# An antibody Fv against an Allisonella histaminiformans endonuclease domain-containing protein

The target is an endonuclease domain-containing protein from Allisonella histaminiformans, and the sequence used here may be a single domain of it. The site is mostly helical and draws on two separate stretches of the chain.

Target sequence: MGKYIYGTPRAKQHARHLRKTMTREEGILWRCYLRKYPVRFYRQYAIGEYIADFYCRQAKLVIELDGLQHFMEAGQEHDPKRTGFMEKFGIQVLRFTNKEILSNLYGVCEYIDLVVKNRLKKLQNS

Starting Fv: VH: QVQLVQSGAEVKKPGASVKVSCKASGYTFTDLPLNWVRQAPGQGLEWIGWIFLYDGYAKYNEKFKGRVTMTRDTSISTAYMELSRLRSDDTAVYYCATANFFGSELRFYWGQGTLVTVSS VL: DIQMTQSPSSLSASVGDRVTITCKASQNINSYLAWFQQKPGKAPKALIYSASNLLSGVPSRFSGSGSGTDFTLTISSLQPEDFATYYCQQGYEPPLTFGQGTKLEIK

Structure prediction before any mutation:
């Protein structure tokens, strides 16, 4: 249960830095919804070499927002490699644009709840 | 329980400004965005804008471009909407409103409304 | 700006009737639509969000449907307390426009 992929030491260090510098849209989604969600979400969570904007460990669900900078030095983040890595380990990735957060926060929150509930049901049946 | 309590009715002359307050209680003030909506007498609802209370980022309906400013004072859990260069067609009841999620439950909360009358 | 057009502008119905109110968006808004009820002298009350999700505490006789541009609010068995004006609102992009309202009168 707590034995899924942990972040590398380098990724964990970067994640701690990024948690201090959330974007406006990340802050909105976190404070308005994810922080209070009944099933735990983590922000700027290291998974292998990658840093997820938000991660629900129980649902194996990553949430990513547009325009997030995950690394200060070099862009080690590649969309297809990142997505392929997550999917290889049974992690679903949801992506939202910053426009969706700023214009349709409540719809975004509802969709996240739907996906979390579906994921938990599917994983319990496995 | 979540409550939004607005300032009292105001009478203004054309060209003046009005600043309506909305005091929140029963939740963490900066966790939710706050909307401002108005309703002219006998008319429908019109969205003025919203403000994200943590950092003060506001988005305004372009109809009010240059005349509306939304602010907040987090130390007293109060949001403000200021409308300048008032015209007679700005006469309306002004509402603040927000929504809160608890898992799959969504709850909407409205202030009681503030009548602003603009007359010579 | 996205225009929201409600039909009808007003209607009268009897207790127990099935009532349908429609809302049409000038462009695709996916399912980002809410329905509100407003009684005279009172602030609006939300009934439905995201087109079909009933808010807690709202009677189950209320339902919503639709996606894209065409949306419907239905009251399956009208009650005396349902006398009100009903508004739709799109949440797809600012300005978050409302429909012009539908006044429902009970006989």
């Amino acid at each position: 249960m707590g034995k899924y992929i942990y972040g590398t030491p380098r990724a964990k260090q970067h994640a701690r830095h990024l948690r201090k510098t959330m974007t406006r849209e990340e802050g909105i989604l976190w404070r308005c919804y994810l922080r209070k969600y009944p099933v735990r979400f983590y922000r700027q969570y290291a998974i292998g070499e990658y840093i997820a904007d938000f991660y629900c460990r129980q649902a194996k669900l990553v949430i990513e927002l547009d325009g997030l900078q995950h690394f200060m030095e070099a862009g080690q983040e590649h969309d297809p490699k990142r997505t392929g890595f997550m999917e290889k380990f049974g992690i679903q990735v949801l992506r939202f644009t910053n426009k969706e957060i700023l214009s349709n926060l409540y719809g975004v929150c509802e969709y996240i709840d739907l996906v979390v509930k579906n994921r938990l049901k599917k994983l319990q049946n496995s | 329980q979540v409550q939004l309590v607005q300032s009292g009715a105001e009478v203004k002359k054309p060209g003046a400004s009005v600043k309506v307050s909305c005091k929140a209680s029963g939740y963490t003030f900066t966790d939710l965005p706050l909307n401002w909506v108005r309703q002219a007498p006998g008319q429908g609802l019109e969205w003025i804008g919203w403000i994200f209370l943590y950092d003060g980022y506001a988005k305004y309906n372009e109809k009010f471009k240059g005349r509306v400013t939304m602010t907040r004072d987090t130390s007293i859990s109060t949001a403000y909407m200021e409308l300048s260069r008032l015209r007679s067609d700005d006469t309306a009841v002004y509402y603040c409103a927000t929504a809160n999620f608890f898992g799959s439950e969504l709850r909407f909360y409205w202030g009681q409304g503030t009548l602003v009358t603009v007359s010579s | 700006d996205i225009q929201m057009t409600q039909s009808p502008s007003s209607l009268s119905a009897s207790v127990g009737d099935r009532v349908t109110i429609t809302c049409k968006a000038s462009q695709n808004i996916n399912s980002y639509l809410a329905w509100f009820q407003q009684k005279p002298g009172k602030a609006p009350k939300a009934l439905i969000y995201s087109a079909s999700n009933l808010l807690s505490g709202v009677p189950s006789r209320f339902s919503g449907s639709g996606s894209g541009t065409d949306f419907t609010l239905t009251i399956s068995s009208l009650q005396p307390e349902d006398f009100a004006t009903y508004y739709c609102q799109q949440g797809y992009e600012p300005p978050l426009t409302f429909g012009q309202g539908t006044k429902l009168e009970i006989k």

HC and LC mark the binder's heavy and light chains, and residues without either label belong to the target. Numbering runs sequentially along each chain and follows no antibody scheme. The site spans parts of R24 to P38, rich in basic side chains, and of L102 to D113, which mixes hydrophobic, polar and acidic ones.

All structures and binding outcomes here are computed, with no measurement behind them. Each variant is compared with its parent, the best design up to that point.

## LC CDR1 beside N104

LC Y32V replaces a tyrosine that rests against N104 and G107. The variant ranks better than the starting Fv and becomes the parent. Valine keeps N104 but gives up G107, and the hydrogen bond from LC N53 to E110 also goes. A smaller side chain may fit more easily here, although the contacts alone do not explain the gain.

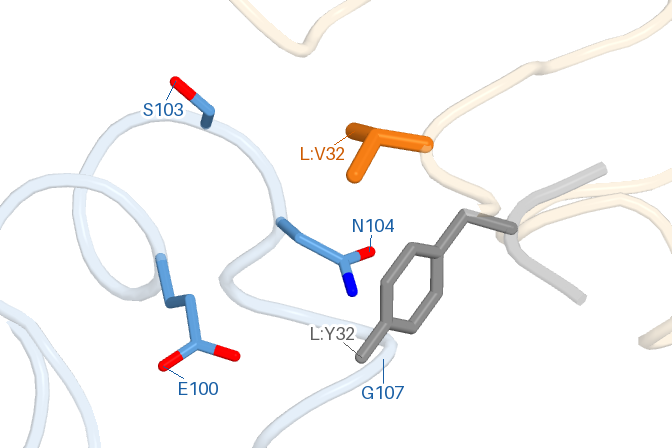
LC Y32V near S103, N104 and G107, with the old side chain in gray, the new one in orange and target residues in blue. Dashes in these pictures mark polar contacts in a single prediction; the description keeps to bonds found in a majority of the models.

## HC CDR2 and CDR3 against the helices

HC F52W enlarges an aromatic ring that lies against I28. It scores far below the parent and is dropped. The complex cannot be modelled reliably, so there are no new contacts to read. One possibility is that the indole is too bulky for the space beside I28.

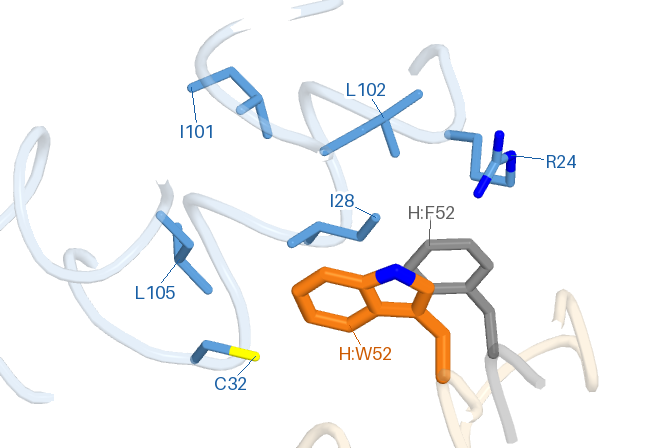
HC F52W with R24, I28, L102 and L105 of the target.

HC F52W + HC F101Y pairs that substitution at the I28 contact with an added hydroxyl on the ring that meets Y33, Y106 and C109. The pair ranks worse and is not kept. Again the Fv's placement is uncertain. The tryptophan is the likely liability, given how it fares alone.

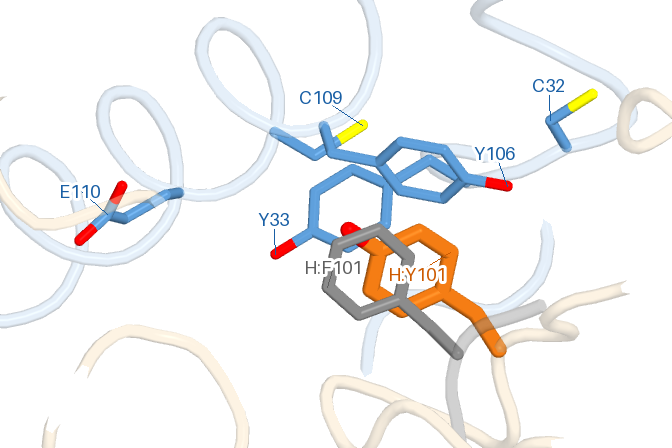
The HC F101Y substitution among Y33, Y106 and C109.

HC S104N lengthens a serine that only grazes E110 and D113. This is predicted to weaken binding, so serine stays. The asparagine brushes D113 and K117 without engaging either firmly. Its amide may be partly shielded from water without a good hydrogen bond in return, but such faint contacts settle little.

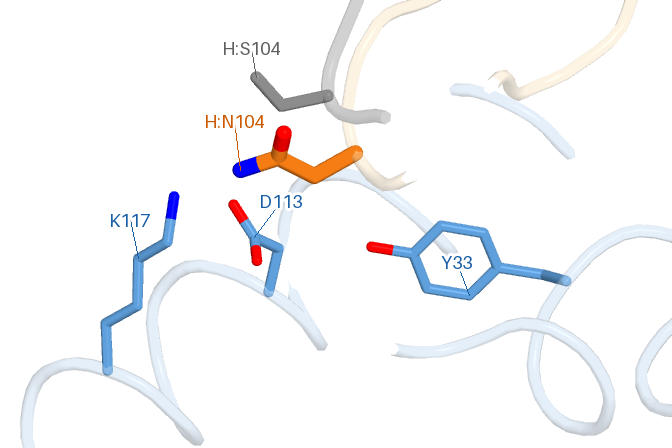
HC S104N beside Y33, D113 and K117.

## LC CDR3 at S103 and the HC loops around R31

HC T30L + LC P94I changes a threonine in marginal contact with R31 and a proline with no consistent target partner. The variant scores above the parent, and both substitutions are carried forward with LC Y32V.

HC L30 makes no lasting contact, while LC I94 sits against S103 and forms a backbone-to-backbone hydrogen bond with it. Elsewhere, HC W50 trades L102 for Y106, HC F52 gains L105, and LC V32 reaches Y106. Replacing proline frees a backbone NH and relaxes the loop's geometry, which could account for the new bond, though neither substitution is tested alone.

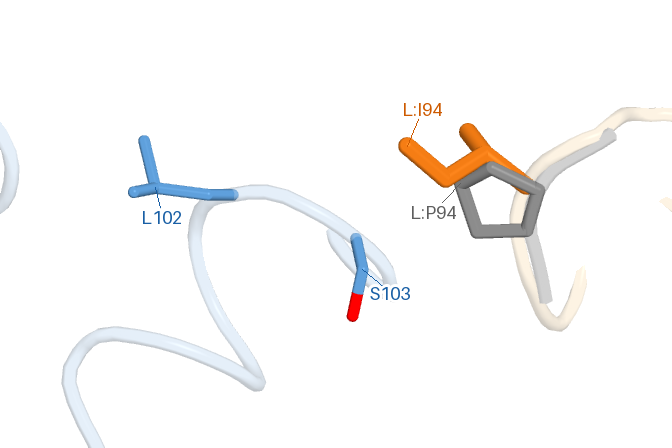
LC P94I near L102 and S103, with the old binder superposed on the new pose.

HC L30M + HC P33K alters the uninvolved leucine and a proline that leans on C32. The result ranks worse, leaving the parent unchanged. The methionine's backbone hydrogen-bonds to R31, and the lysine lies against L105. K36 gains a hydrogen bond from HC Y27 and a salt bridge from HC D31. However, HC W50 slips from Y106 back to L102, HC F52 loses L105, and HC Y57 loses L102. The added polar contacts apparently do not repay the disturbed aromatic packing.

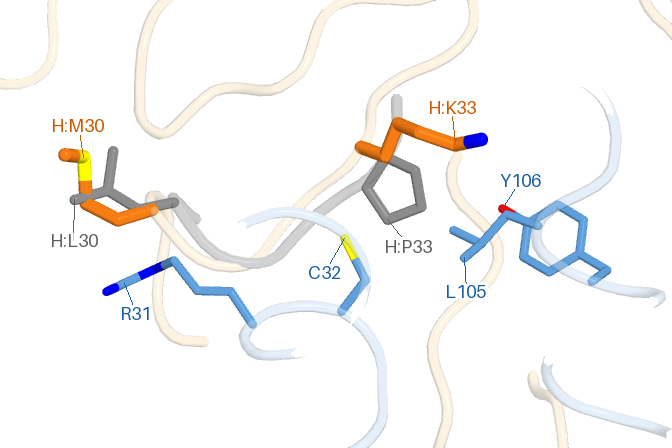
HC L30M + HC P33K with R31, C32, L105 and Y106.

HC D31W + HC F52A replaces an aspartate that touches R31 and forms a salt bridge with R35, along with the ring covering I28 and L105. Predicted binding is much weaker, and the variant is discarded. No dependable arrangement of the complex emerges. Tryptophan cannot supply the charge and alanine cannot fill the ring's space, so either change, or both, could be responsible.

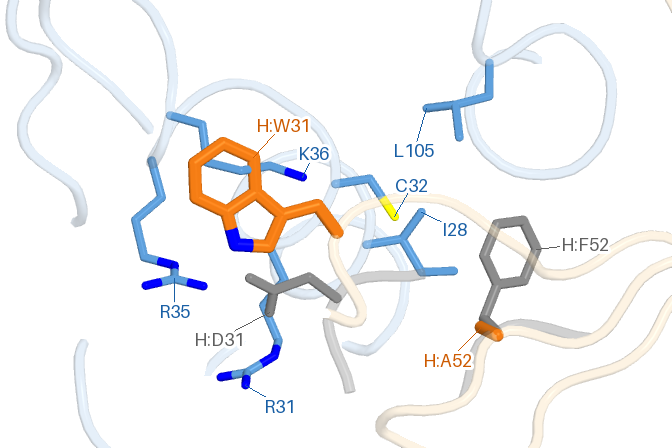
HC D31W + HC F52A overlaid on the earlier design's pose, near I28, R31, R35 and L105.

HC L30Y + HC Y54F puts a ring in place of the leucine that lacks a steady partner and removes the hydroxyl from a tyrosine lying against R31. This variant ranks far worse and is set aside. HC Y30 just skims R31, and HC F54 contacts both I28 and R31. Further away, HC A99 loses its packing with Y106 and HC N100 its hydrogen bond to K36. The cost may come from a less well seated HC CDR3, but it cannot be assigned to one substitution.

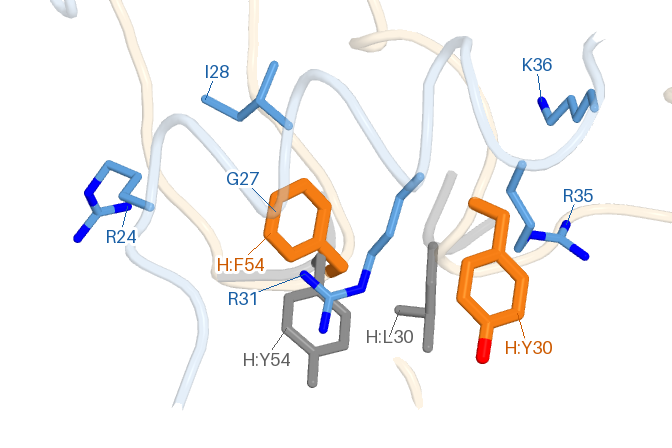
HC L30Y + HC Y54F with I28, R31, R35 and K36.

## Around L102 to Y106

LC Y92N exchanges a tyrosine resting on N104 for a small amide. The variant ranks level with the parent, which keeps its tyrosine. Asparagine makes only glancing contact with S103, N104 and G107, suggesting that the ring contributes little.

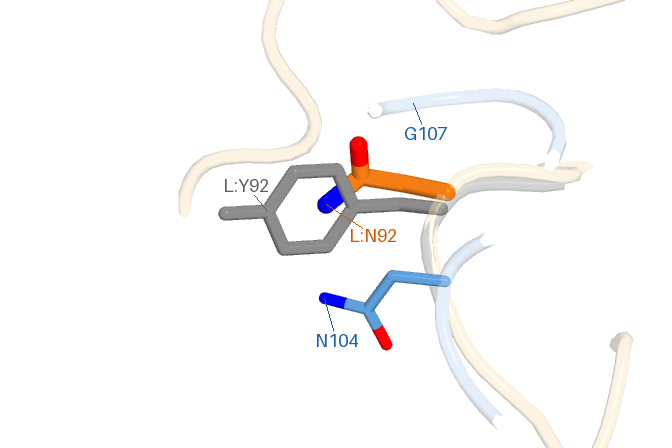
LC Y92N next to N104 and G107.

HC P33W places a large indole where proline meets C32. It scores below the parent and is not adopted. The tryptophan reaches C32, L105 and Y106, HC F52 picks up G27 and R31, and HC Y27 hydrogen-bonds to K36. In exchange, Y106 loses both its contact with HC W50 and its hydrogen bond to the HC A99 backbone, and HC F52 leaves L105. Together with the lysine variant, this suggests that a large residue here displaces its neighbours from L105 and Y106.

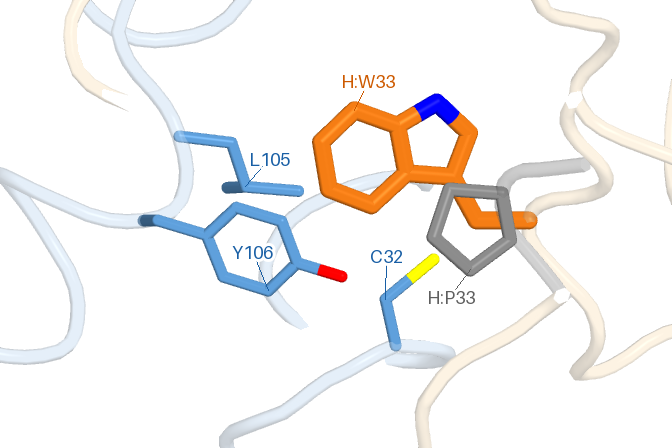
HC P33W with C32, L105 and Y106.

LC I94N swaps the isoleucine on S103, whose backbone also bonds to that residue, for a polar side chain of similar length. The substitution is predicted to weaken binding, and isoleucine remains. Asparagine preserves both S103 interactions and adds a hydrogen bond to the L102 backbone, while HC F52 gains R31. Yet HC W50 again loses Y106 and HC F52 loses L105. Isoleucine therefore seems to offer more than a free backbone NH, perhaps holding the Fv in an orientation that suits those rings.

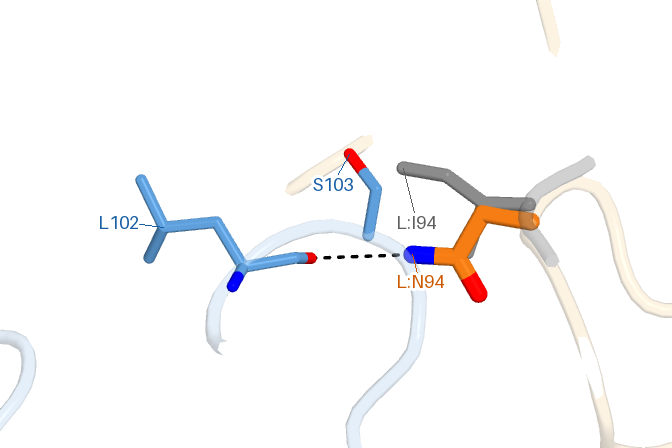
LC I94N alongside L102 and S103.

HC Y57F takes the hydroxyl off a ring that contacts R24 and L102. Predicted binding is essentially unchanged, and the parent stands. Phenylalanine keeps both contacts, so the ring probably does the work.

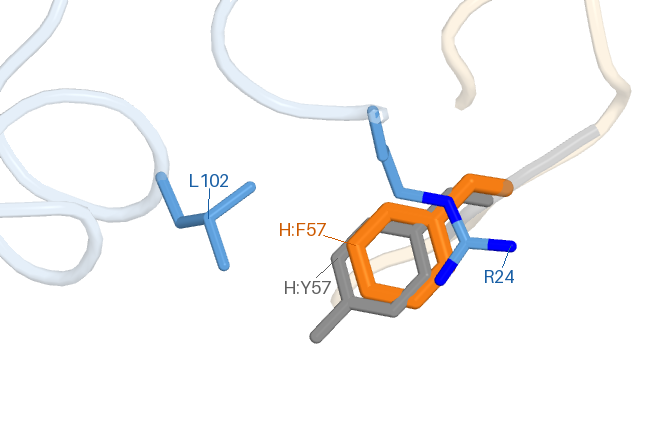
HC Y57F with R24 and L102.

## The CDR3 loops

HC E105K reverses the charge of a residue that has no regular contact with the target. It scores about the same as the parent and is not carried forward. Lysine finds no partner either, which likely explains the indifference to charge. HC D55 gains packing against R24, to no evident benefit.

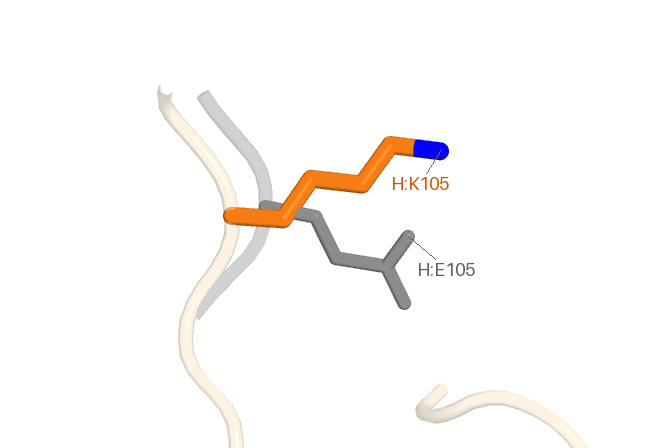
HC E105K, with no target residue near enough to be shown.

LC G91R adds a long, charged side chain where glycine lightly touches Y106 and G107. The ranking hardly moves, and glycine is retained. Arginine lies against Y106 and hydrogen-bonds to it. The cost of ordering and partly burying that side chain may cancel what the contacts provide.

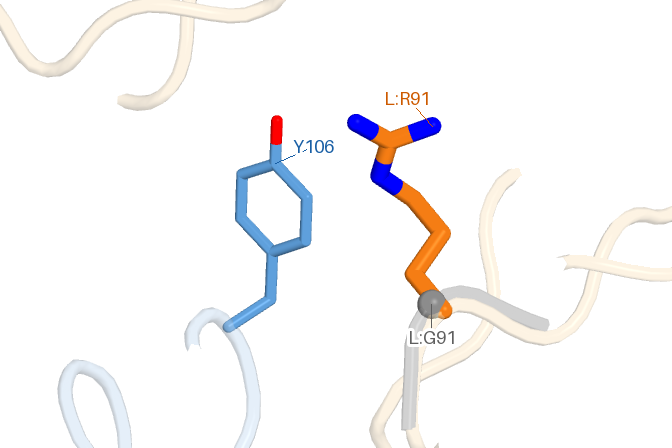
LC G91R beside Y106.

HC F101Y, now on its own, adds a hydroxyl to the ring set among Y33, Y106 and C109. It is predicted to strengthen binding, and the variant becomes the parent. Tyrosine touches the same residues and shows no new hydrogen bond, so the contacts leave the gain unexplained. The result supports the idea that HC F52W masks a useful substitution in the earlier pair, although the parent differs.

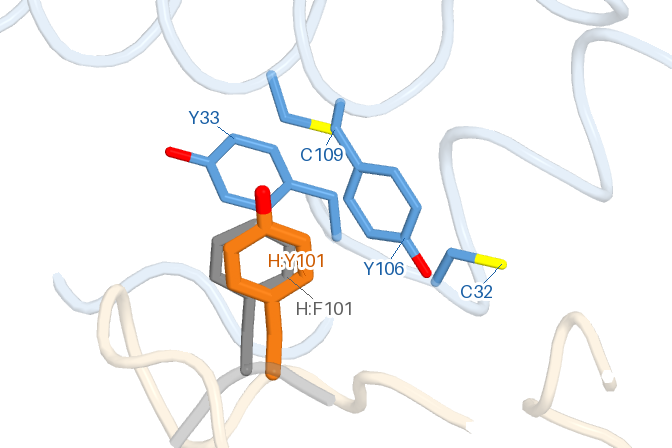
HC F101Y with C32, Y33, Y106 and C109.

HC G103S gives a side chain to a glycine that just reaches K36, Y37 and P38. The variant scores far below the parent and is rejected. Serine holds no stable target contact. HC N100 loses its hydrogen bond to K36, HC Y101 loses C109, and LC S50 loses its hydrogen bond to E110. A new salt bridge from HC D31 to K36 and contact between LC Y92 and G107 do not compensate. Glycine may permit a loop shape or close approach that serine cannot.

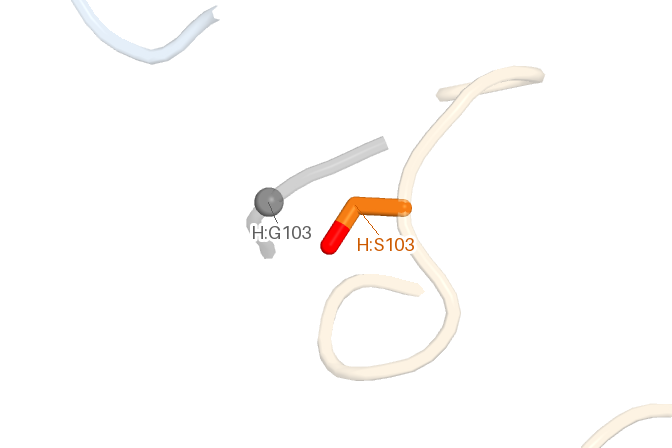
HC G103S, with the old binder superposed on the new pose and no target residue close enough to draw.

## The assembled interface

The best design overall is HC T30L + HC F101Y + LC Y32V + LC P94I. It ranks far better than the starting Fv, and its interface is predicted with moderate confidence.

Its sequence: VH: QVQLVQSGAEVKKPGASVKVSCKASGYTFLDLPLNWVRQAPGQGLEWIGWIFLYDGYAKYNEKFKGRVTMTRDTSISTAYMELSRLRSDDTAVYYCATANYFGSELRFYWGQGTLVTVSS VL: DIQMTQSPSSLSASVGDRVTITCKASQNINSVLAWFQQKPGKAPKALIYSASNLLSGVPSRFSGSGSGTDFTLTISSLQPEDFATYYCQQGYEIPLTFGQGTKLEIK

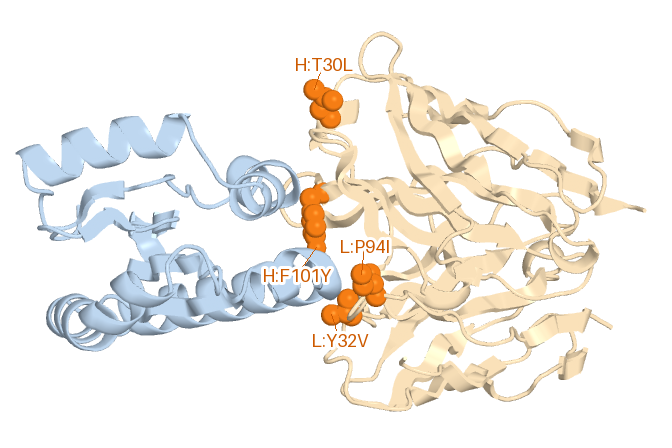
The whole final complex, with the target in pale blue, the binder in pale orange and side chains that differ from the start as orange spheres.

## What the target wants from a binder

The predictions favor an aromatic and hydrophobic core around Y106, formed by HC W50, HC A99, HC Y101, HC L106 and LC V32. Tyrosine is preferred to phenylalanine at HC 101, and valine to tyrosine at LC 32. Phenylalanine at HC 52 covers I28 and L105. At LC 94, isoleucine offers both a backbone hydrogen bond to S103 and a branched hydrophobic side chain. Either tested ring at HC 57 serves for R24 and L102.

Around that core, the favored model pairs acidic HC D31 and HC D55 with R35 and R24. Hydrogen bonds join HC Y54 to R31, HC N100 to K36, and LC S50 and the LC S31 backbone to E110, though their individual worth is untested. Compact residues are favored nearby: proline at HC 33, glycine at HC 103 and serine at HC 104. HC 105, LC 91 and LC 92 tolerate the substitutions tried.

The predictions argue against tryptophan at HC 52, bulk at HC 33, asparagine at LC 94 or HC 104, and even the small side chain of serine at HC 103. HC D31W + HC F52A and HC L30Y + HC Y54F are strongly disfavored as pairs. Across these variants, preserving the packing on L105 and Y106 and the seating of HC CDR3 appears to matter more to predicted binding than adding polar contacts.